Student: The target is a DUF4404 family protein from a Leptospiraceae bacterium: MIQDTISKIEENIKNTQNINDEKKEAILGLINSLKEEVIELSKTNHEDATTVANFTKVSTHEATKSTKDEELLGLSLKGLSQSVTKFEASHPDLVAVVNSICSSLSNSGF

The starting nanobody, numbered sequentially along its chain, is: QVQLQESGGGLVQPGGSLRLSCAASGTDFSHNLLGWYRQAPGKERELVASIDGEDNTYYAESVEGRFTISRDNVKNTLYLQMNSLKPEDTAMYYCRDINTRSWGQGTQVTVSS

Folding the sequences together gives this model.
């Protein structure tokens, strides 16, 4: 379920100890915006919405591991970015949110 | 009530520059995901550039290297610096606050020789 996937992402971020509170608030805000966009997308493109949610979960998991696999993180973020490219015309806000999440998860201090 | 007001559009020759501004009230731009969108006649509105609260930026491929999005948190204002303008950049440009789902009324940019 997409909502269960989003809830697990939020719990992972909240429980991560190496990220300051300001950064947690920023990424949680983006995840909330993603939730709204993905729920809307799922009404017409359920499988694609599931793909976006799953790549976000994997990317968030890889970004928050105590010992990062930088190559695997990079592949997961590329997958997340690719998952929304065909929606640039019809769902430009989804694309903006995903791009911001990818940047946030790849920045230092995450 | 959120209000977004764009300004700075106009008529410019190819290769010229413009700087768009978007002043906000009723929302705080400092932490929001913001964007500039544009709509050419007969086309759908498209994302041109976005900036988040951490100053991460995104640019559409068609404007990469020519446009720069920025924000002034003291003035609560979003900017788009547009350089090396082309006729294809002719459109109505809109300010968007994605967190509040708010649009401005738009400012016209026309690039014509």
């Amino acid at each position: 379920m997409i909502q269960d996937t989003i809830s697990k992402i939020e719990e992972n971020i909240k429980n991560t100890q190496n990220i300051n509170d300001e950064k947690k608030e920023a990424i949680l805000g983006l995840i909330n915006s993603l939730k709204e966009e993905v729920i809307e997308l799922s009404k017409t493109n359920h499988e694609d919405a599931t793909t976006v949610a799953n790549f976000t979960k994997v990317s968030t998991h890889e970004a928050t591991k105590s010992t990062k696999d930088e190559e695997l993180l990079g592949l997961s973020l590329k997958g997340l970015s690719q998952s929304v490219t065909k929606f640039e015309a019809s769902h430009p806000d989804l694309v903006a949110v995903v791009n911001s999440i990818c940047s946030s998860l790849s920045n230092s201090g995450f | 009530q959120v209000q977004l007001q764009e300004s700075g559009g106009g008529l410019v020759q190819p290769g010229g520059s413009l700087r768009l501004s978007c002043a906000a009230s009723g929302t705080d731009f400092s932490h929001n995901l913001l964007g500039w969108y544009r709509q050419a006649p007969g086309k759908e509105r498209e994302l041109v550039a976005s900036i988040d609260g951490e100053d991460n930026t995104y640019y559409a491929e068609s404007v990469e290297g020519r446009f720069t999005i920025s924000r002034d948190n003291v003035k609560n204002t979003l900017y788009l610096q547009m350089n090396s303008l082309k006729p294809e950049d002719t459109a109505m440009y809109y300010c968007r606050d994605i967190n509040t789902r708010s649009w401005g009324q738009g400012t016209q940019v026309t690039v014509s020789s």

Tutor: All the complexes here are modeled, and the binding outcomes are predicted from them rather than measured.

Student: The binder's Asn32, in CDR1, has no steady contact with the target. How would N32H change engagement?

Tutor: It is predicted to weaken it. His32 finds no lasting partner either, so the contacts don't explain the loss. The starting design remains our reference, the best design so far.

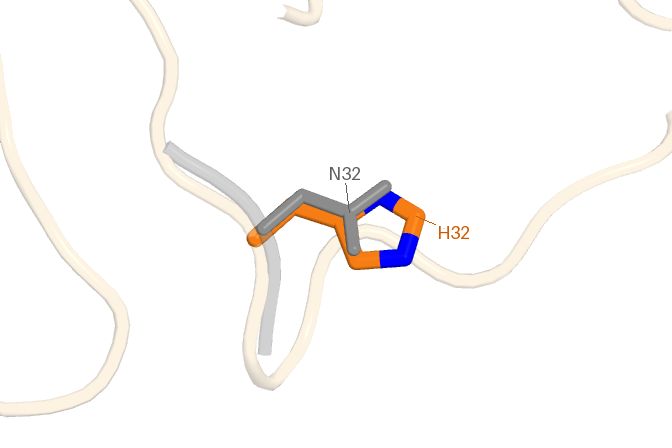
N32H has no target residue close enough to draw; in the close-ups, old side chains are gray, new ones orange and target residues blue. Here and below, any dashes link polar atoms that lie close in one sampled model; the discussion ignores those that don't recur across predictions.

Student: The binder's Leu33 rests on the target's Ala96, Val97 and Ser100. In CDR2, Glu54 pairs with target Lys23, touches Ala26 and hydrogen-bonds to Ser104, while Asn56 meets Ser103 and bonds to Asn107. Should I expect L33H+E54D+N56S to boost binding?

Tutor: No, expect a large decline, with no reliable placement in the model. A polar histidine may suit that largely nonpolar patch poorly, but the swaps can't be judged separately.

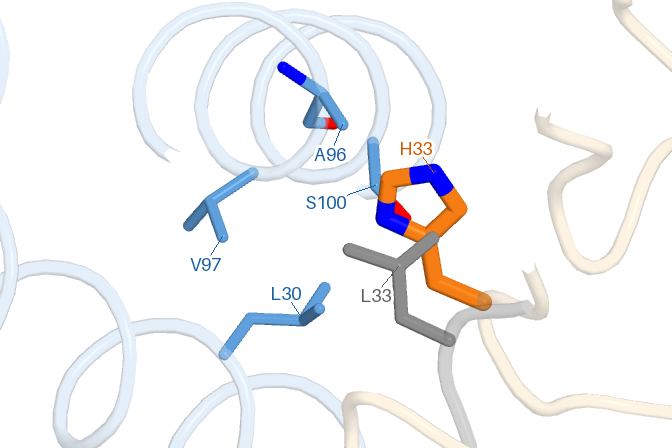
L33H is shown with target Leu30, Ala96, Val97 and Ser100.

Student: Asp28, in the binder's CDR1, makes no lasting target contact. Does the D28T variant retain less affinity than the reference?

Tutor: No, it is predicted to retain about the same. Thr28 also stays clear of the target, so the charge probably matters little here. The swap isn't kept.

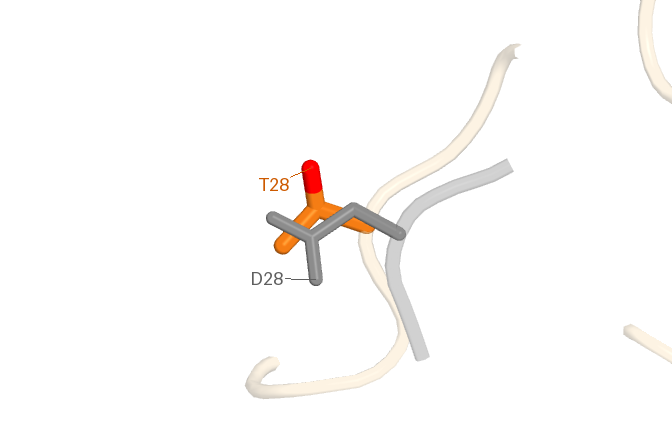
D28T is shown with no target residue near enough to draw.

Student: The binder's Asp52 hydrogen-bonds to target Ser100, Glu54 reaches Lys23, Ala26 and Ser104, and Tyr58 bonds to Glu88 while lying against Asn99. Does D52L+E54D+Y58E improve complementarity?

Tutor: No, predicted binding worsens greatly. Leu52 touches target Leu30 instead, Asp54 has no steady partner, and Glu58 keeps only Asn99. The binder's Asn56 trades Asn107 for bonds to Ser100 and Ser103. Lost polar contacts and an acid near target Glu88 could both contribute.

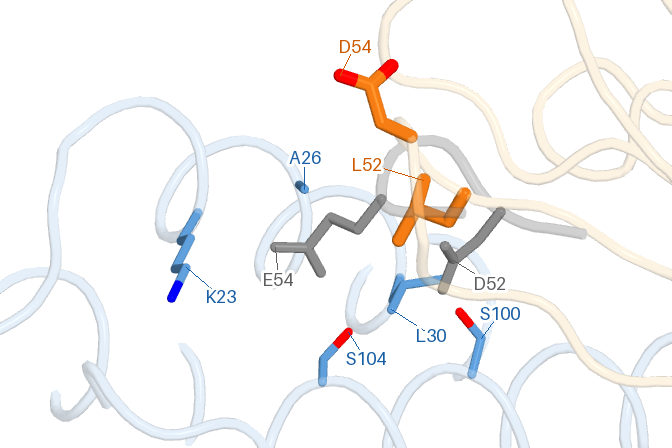
D52L and E54D are shown with target Lys23, Ala26, Leu30, Ser100 and Ser104.

Student: Does D52L alone, replacing the aspartate that bonds to target Ser100, reduce binding?

Tutor: Yes, the prediction is that it does. Leu52 again meets target Leu30, and the binder's Asp55 and Asn56 find new hydrogen bonds. But Glu54 loses Lys23 and Ser104, and Asn56 loses Asn107. The bulkier side chain seems to disturb how the whole loop sits.

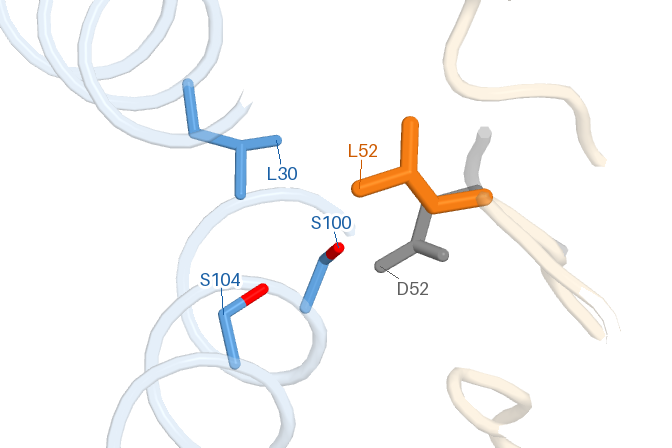
D52L is shown with target Leu30, Ser100 and Ser104.

Student: The binder's Phe29, in CDR1, has no regular target partner. Is the F29L variant worse at binding than the reference?

Tutor: No, it is roughly equivalent in the model. Leu29 doesn't engage the target either, and one hydrophobic residue apparently stands in for the other. Phe29 stays.

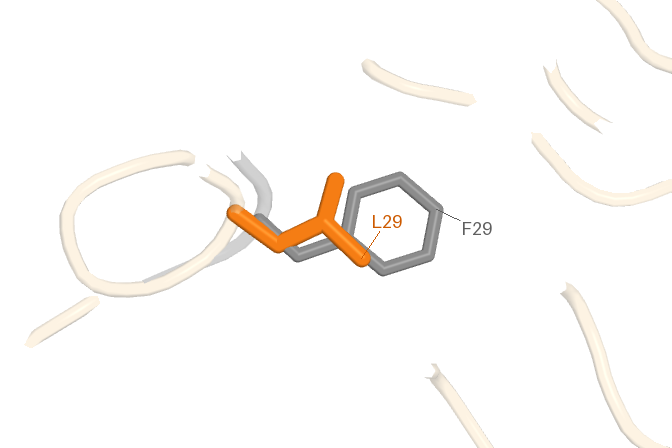
F29L is shown with no target residue within drawing range.

Student: Back to the binder's Asp52, which sits against target Ser100. How would D52Q change engagement?

Tutor: It is expected to weaken it. Gln52 reaches the target's Ala26 backbone and Leu30. The binder's Asn56 bonds to Ser100 and Ser103, but the loop loses the same links to Lys23, Ser104 and Asn107 as with leucine. Since glutamine is polar, size looks like the shared problem.

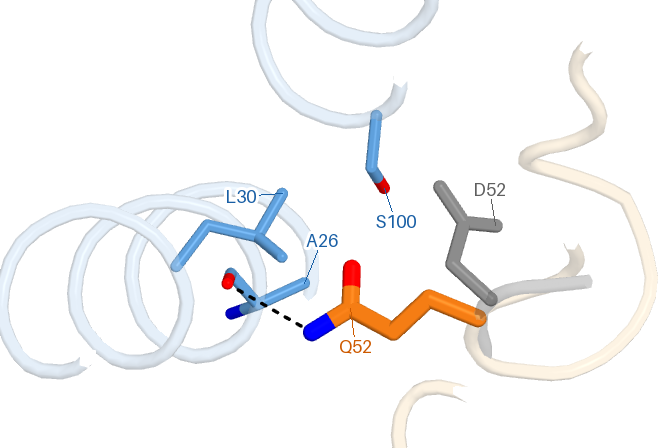
D52Q is shown with target Ala26, Leu30 and Ser100.

Student: In the binder's CDR3, Arg101 forms a salt bridge with target Glu36. Should I expect R101G to boost binding?

Tutor: No, expect a decline. Glycine has no side chain to reach Glu36, and a little extra contact between binder Arg96 and target Asp93 apparently can't compensate. The charge pair seems valuable, though glycine may also loosen the loop.

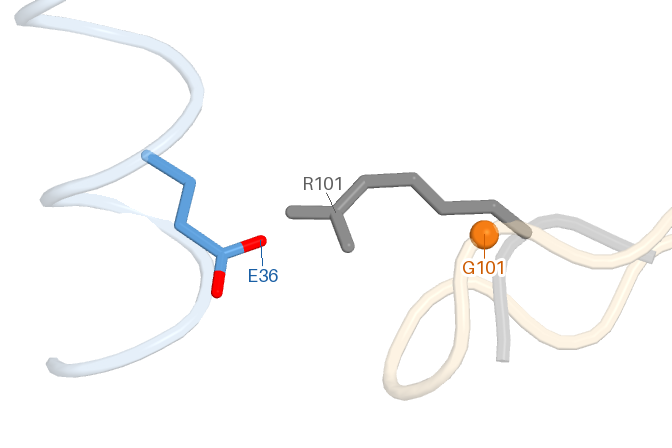
R101G is shown with target Glu36.

Student: The binder's Tyr58 hydrogen-bonds to target Glu88 and leans on Asn99. Does the Y58K variant retain less affinity than the reference?

Tutor: No, it is predicted to hold more, and it becomes the reference. Lys58 keeps the Asn99 contact. The binder's His31 gains Glu22, Tyr37 bonds to the Asp93 backbone and Glu54 switches from Ser104 to Asn107, while Leu47 loses Ala96 and Asn56 loses Asn107. A positive charge near Glu88 plausibly helps, although no steady salt bridge appears in this model.

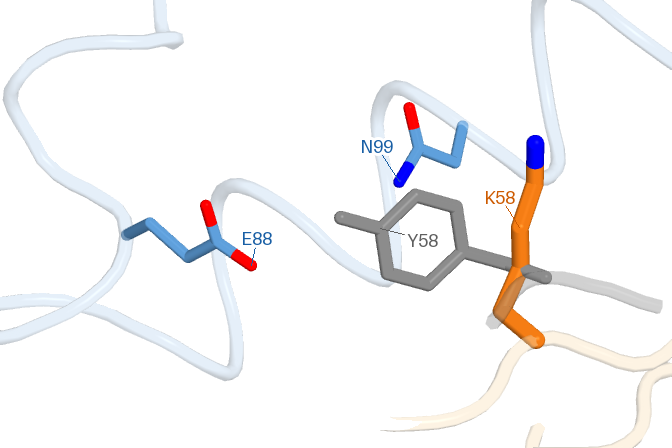
Y58K is shown with target Glu88 and Asn99.

Student: The binder's Leu33 now nestles among target Leu30, Ala96, Val97 and Ser100, Asn56 touches Ser103, and Arg96 pairs with Asp93. Does L33G+N56M+R96L improve complementarity?

Tutor: No, predicted binding is far worse, and the model can't place the binder with confidence. Stripping away both a hydrophobic anchor and a salt bridge is a likely cause, but the share of each swap is unknown.

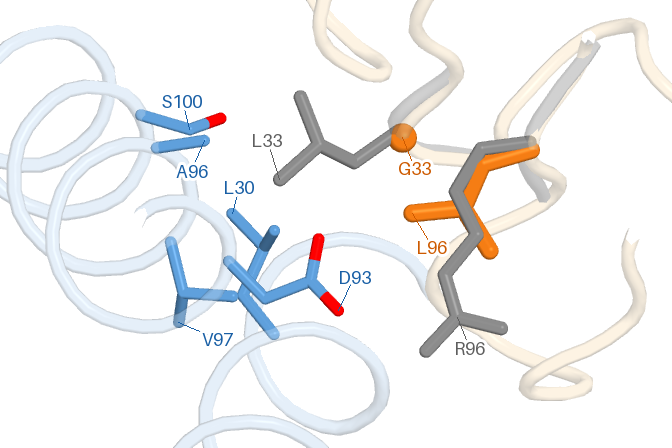
L33G and R96L are laid onto the earlier design's pose, with target Leu30, Asp93, Ala96, Val97 and Ser100.

Student: His31, in the binder's CDR1, touches target Glu22 and hydrogen-bonds to it. Does H31Y reduce binding?

Tutor: No, it increases predicted binding, so it joins Y58K in the reference. Tyr31 lies against target Glu22 and Lys23, and the pose shifts. The binder's Tyr37 moves from Pro92 onto Asp93, losing its backbone bond, Glu54 settles against Ser103 and Asn107, and Asp52 loses its bond to Ser100. The gain may owe more to this reseating than to the ring itself.

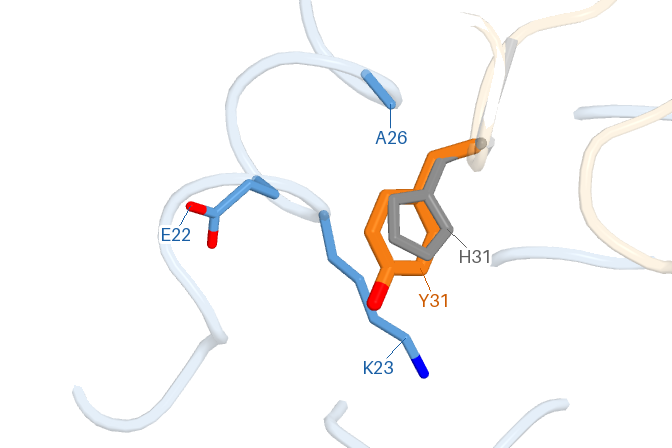
H31Y is shown with target Glu22, Lys23 and Ala26, the old binder laid onto the new pose.

Student: The binder's Leu33 still covers the patch around target Val97, Asp52 rests on Ser100, and Asn56 bonds to Ser103. Is the L33V+D52S+N56I variant worse at binding than the reference?

Tutor: Yes, it is predicted to be much worse, with no trustworthy pose. Valine may underfill the patch, and isoleucine's side chain can't hydrogen-bond to Ser103. Every variant that has lost its pose changes both Leu33 and Asn56, so I can't single out either.

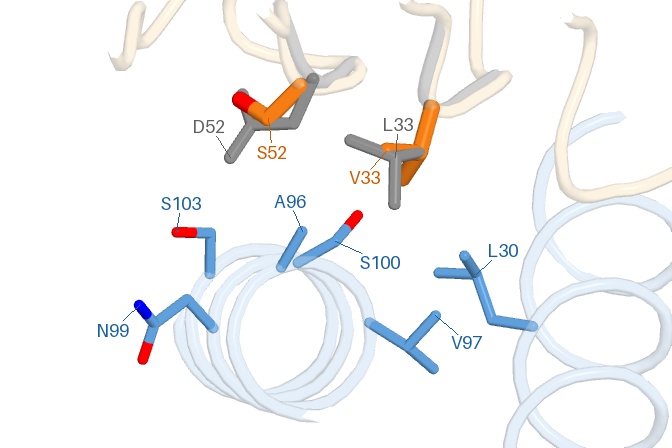
L33V and D52S are laid onto the earlier design's pose, with target Leu30, Ala96, Val97, Asn99, Ser100 and Ser103.

Student: The binder's Tyr31 meets target Glu22 and Lys23, Ser50 grazes Ala96, and Asp52 touches Ser100. How would Y31R+S50V+D52H change engagement?

Tutor: The model has it weakening, with another shift in pose. Arg31 pairs with target Glu25, Val50 still only grazes Ala96, and His52 moves to Ala26 and Leu30. The binder's Arg101 regains its salt bridge to Glu36, but Leu47 loses Pro92 and Glu54 loses Ser103. Histidine fits the pattern of bulky residues at 52 faring poorly, though it isn't isolated here.

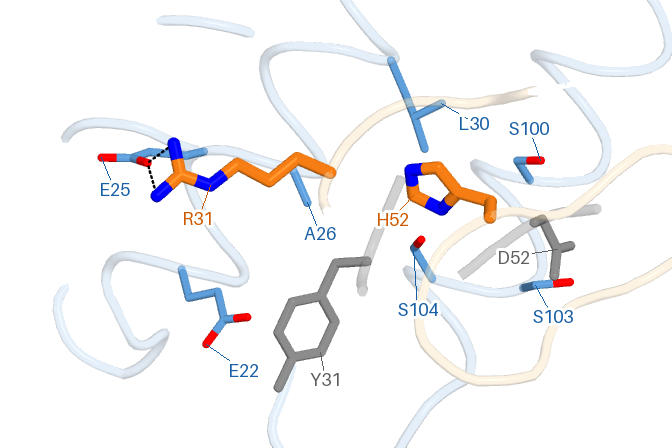
D52H and Y31R are shown with target Glu22, Glu25, Ala26, Leu30, Ser100, Ser103 and Ser104.

Student: The binder's Asp28 has no steady partner, and Asn32 just brushes target Ala26. Its own Asn99, in CDR3, bonds to the Ala26 backbone and touches Gly29 and Leu30. Should I expect D28T+N32H+N99T to boost binding?

Tutor: Yes, a boost is likely, and all three swaps enter the reference. Thr28 skims target Glu22, His32 rests on Ala26, and Thr99 covers Ala26 and Gly29. The binder's Asp52 gains a bond to Ser103, and Arg101 pairs with Glu36. A closer fit over these small helix residues may be the reason. D28T alone was neutral and N32H alone unfavorable, but that was in the starting design, so Thr99 can't simply take the credit.

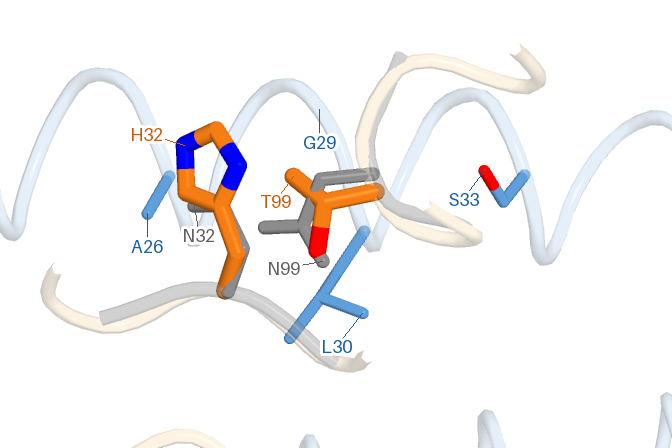
N99T and N32H are shown with target Ala26, Gly29, Leu30 and Ser33.

Student: Ser50, in the binder's CDR2, has only glancing contact with target Ala96. Does the S50M variant retain less affinity than the reference?

Tutor: Yes, it is predicted to retain less. Met50 presses on Ala96, but the binder's Leu47 loses Pro92 and Asp52 loses its packing against Ser100. The long side chain may act as a wedge, holding its neighbors off the target.

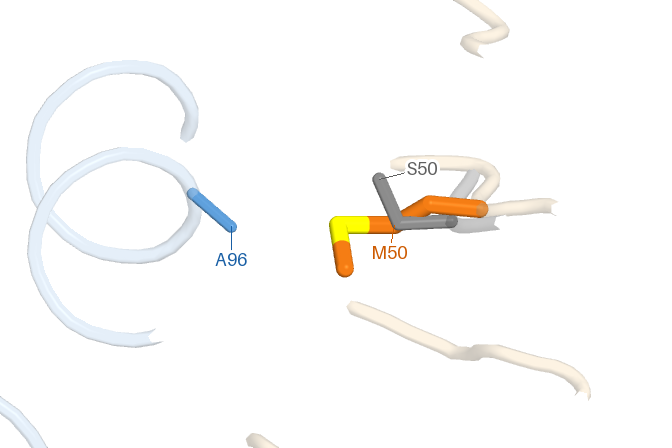
S50M is shown with target Ala96.

Student: The binder's Asp52 now touches target Ser100 and bonds to Ser103. Does D52T improve complementarity?

Tutor: No, predicted binding is essentially unchanged, so Asp52 stays. Thr52 keeps the Ser100 contact, the binder's Glu54 moves its hydrogen bond from Asn107 to Ser103, and Thr99 gains Leu30. A compact polar residue seems sufficient here, even without a charge.

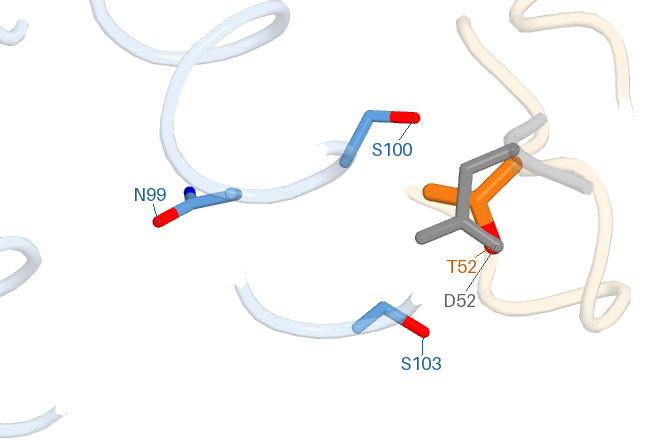
D52T is shown with target Asn99, Ser100 and Ser103.

Student: The binder's Tyr31 lies along target Glu22 and Lys23. Does Y31L reduce binding?

Tutor: No, binding holds in the prediction, and the reference stays as it is. Leu31 covers the same residues, while the binder's Ser30 gains a bond to Glu22 and His32 loses Ala26. An aromatic ring appears unnecessary for this contact.

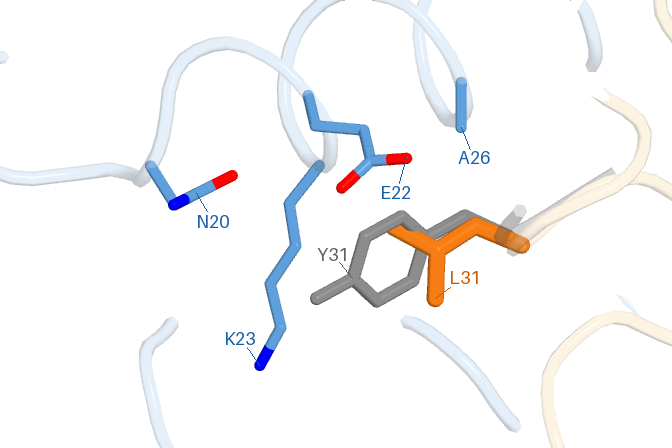
Y31L is shown with target Asn20, Glu22, Lys23 and Ala26.

Student: The binder's Glu54 touches target Ser103 and hydrogen-bonds to Asn107. Is the E54D variant worse at binding than the reference?

Tutor: No, they are computed to be about equivalent, and Glu54 is retained. Asp54 bonds to both Ser103 and Asn107, while binder Asp52 gives up its bond to Ser103. In this pose the shorter acid seems to reach well enough, a reminder not to blame it for the earlier combined variants.

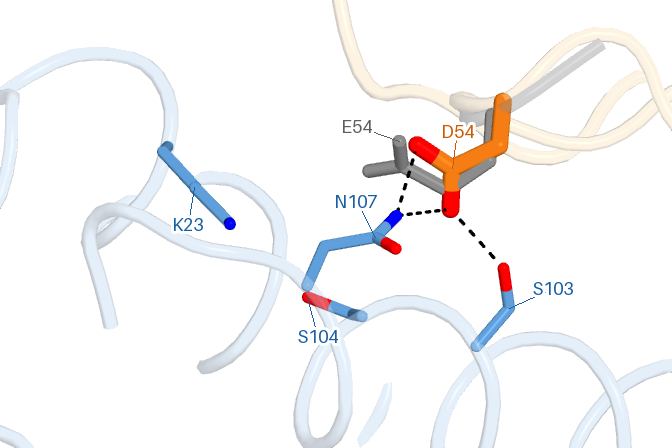
E54D is shown with target Lys23, Ser103, Ser104 and Asn107.

Student: How would Y31H, returning the binder's tyrosine beside target Glu22 and Lys23 to histidine, change engagement?

Tutor: It leaves predicted engagement about the same, so Tyr31 stays. His31 touches both residues, though the binder's Arg101 loses some packing against Glu36. Tyrosine's earlier advantage seems to depend on context, and may have faded once other swaps supported the pose.

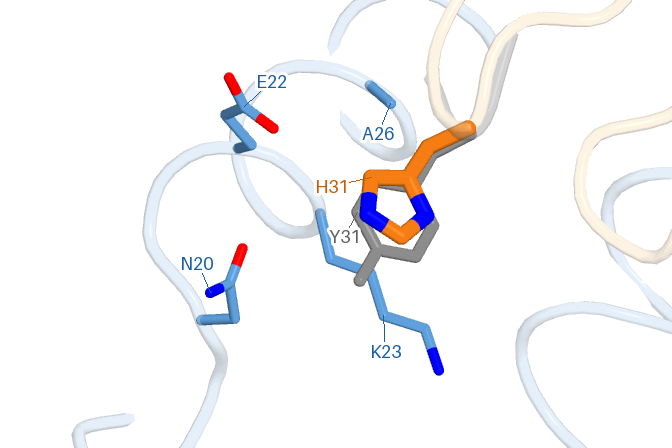
Y31H is shown with target Asn20, Glu22, Lys23 and Ala26.

Student: Which design is best overall?

Tutor: The one carrying D28T+H31Y+N32H+Y58K+N99T, which has a confidently modeled interface and is predicted to bind far better than the start: QVQLQESGGGLVQPGGSLRLSCAASGTTFSYHLLGWYRQAPGKERELVASIDGEDNTKYAESVEGRFTISRDNVKNTLYLQMNSLKPEDTAMYYCRDITTRSWGQGTQVTVSS

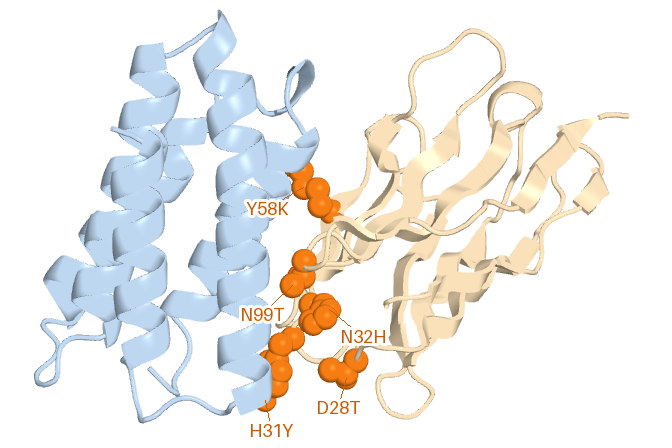
The whole final complex shows the target in pale blue, the binder in pale orange and the side chains that differ from the start as orange spheres.

Student: What does this target want from a binder?

Tutor: The predictions favor a hydrophobic center bordered by charge pairs. The binder's Leu33 covers target Leu30, Ala96, Val97 and Ser100, with framework Leu47 on Pro92 and Tyr37 bonding to Asp93. Around them, positive side chains meet the target's acids: in the final model, Lys58 pairs with Glu88, Arg96 with Asp93 and Arg101 with Glu36. Single swaps support the choices at 58 and 101, while the case for Leu33 and Arg96 rests on contacts and combined variants.

In CDR2, the models favor compact aspartate or threonine at 52, either acid at 54, and Asn56, facing the target's Ser100, Ser103 and Asn107. Along the other helix, binder His32 and Thr99 cover Ala26 and Gly29, and position 31 accepts tyrosine, leucine or histidine against Glu22 and Lys23.

The predictions argue against larger side chains at 52, methionine at 50, removing the Arg101 side chain, and replacing Leu33 and Asn56 together. A new contact at those CDR2 positions can cost the neighbors theirs, so judge each swap by how the whole interface settles.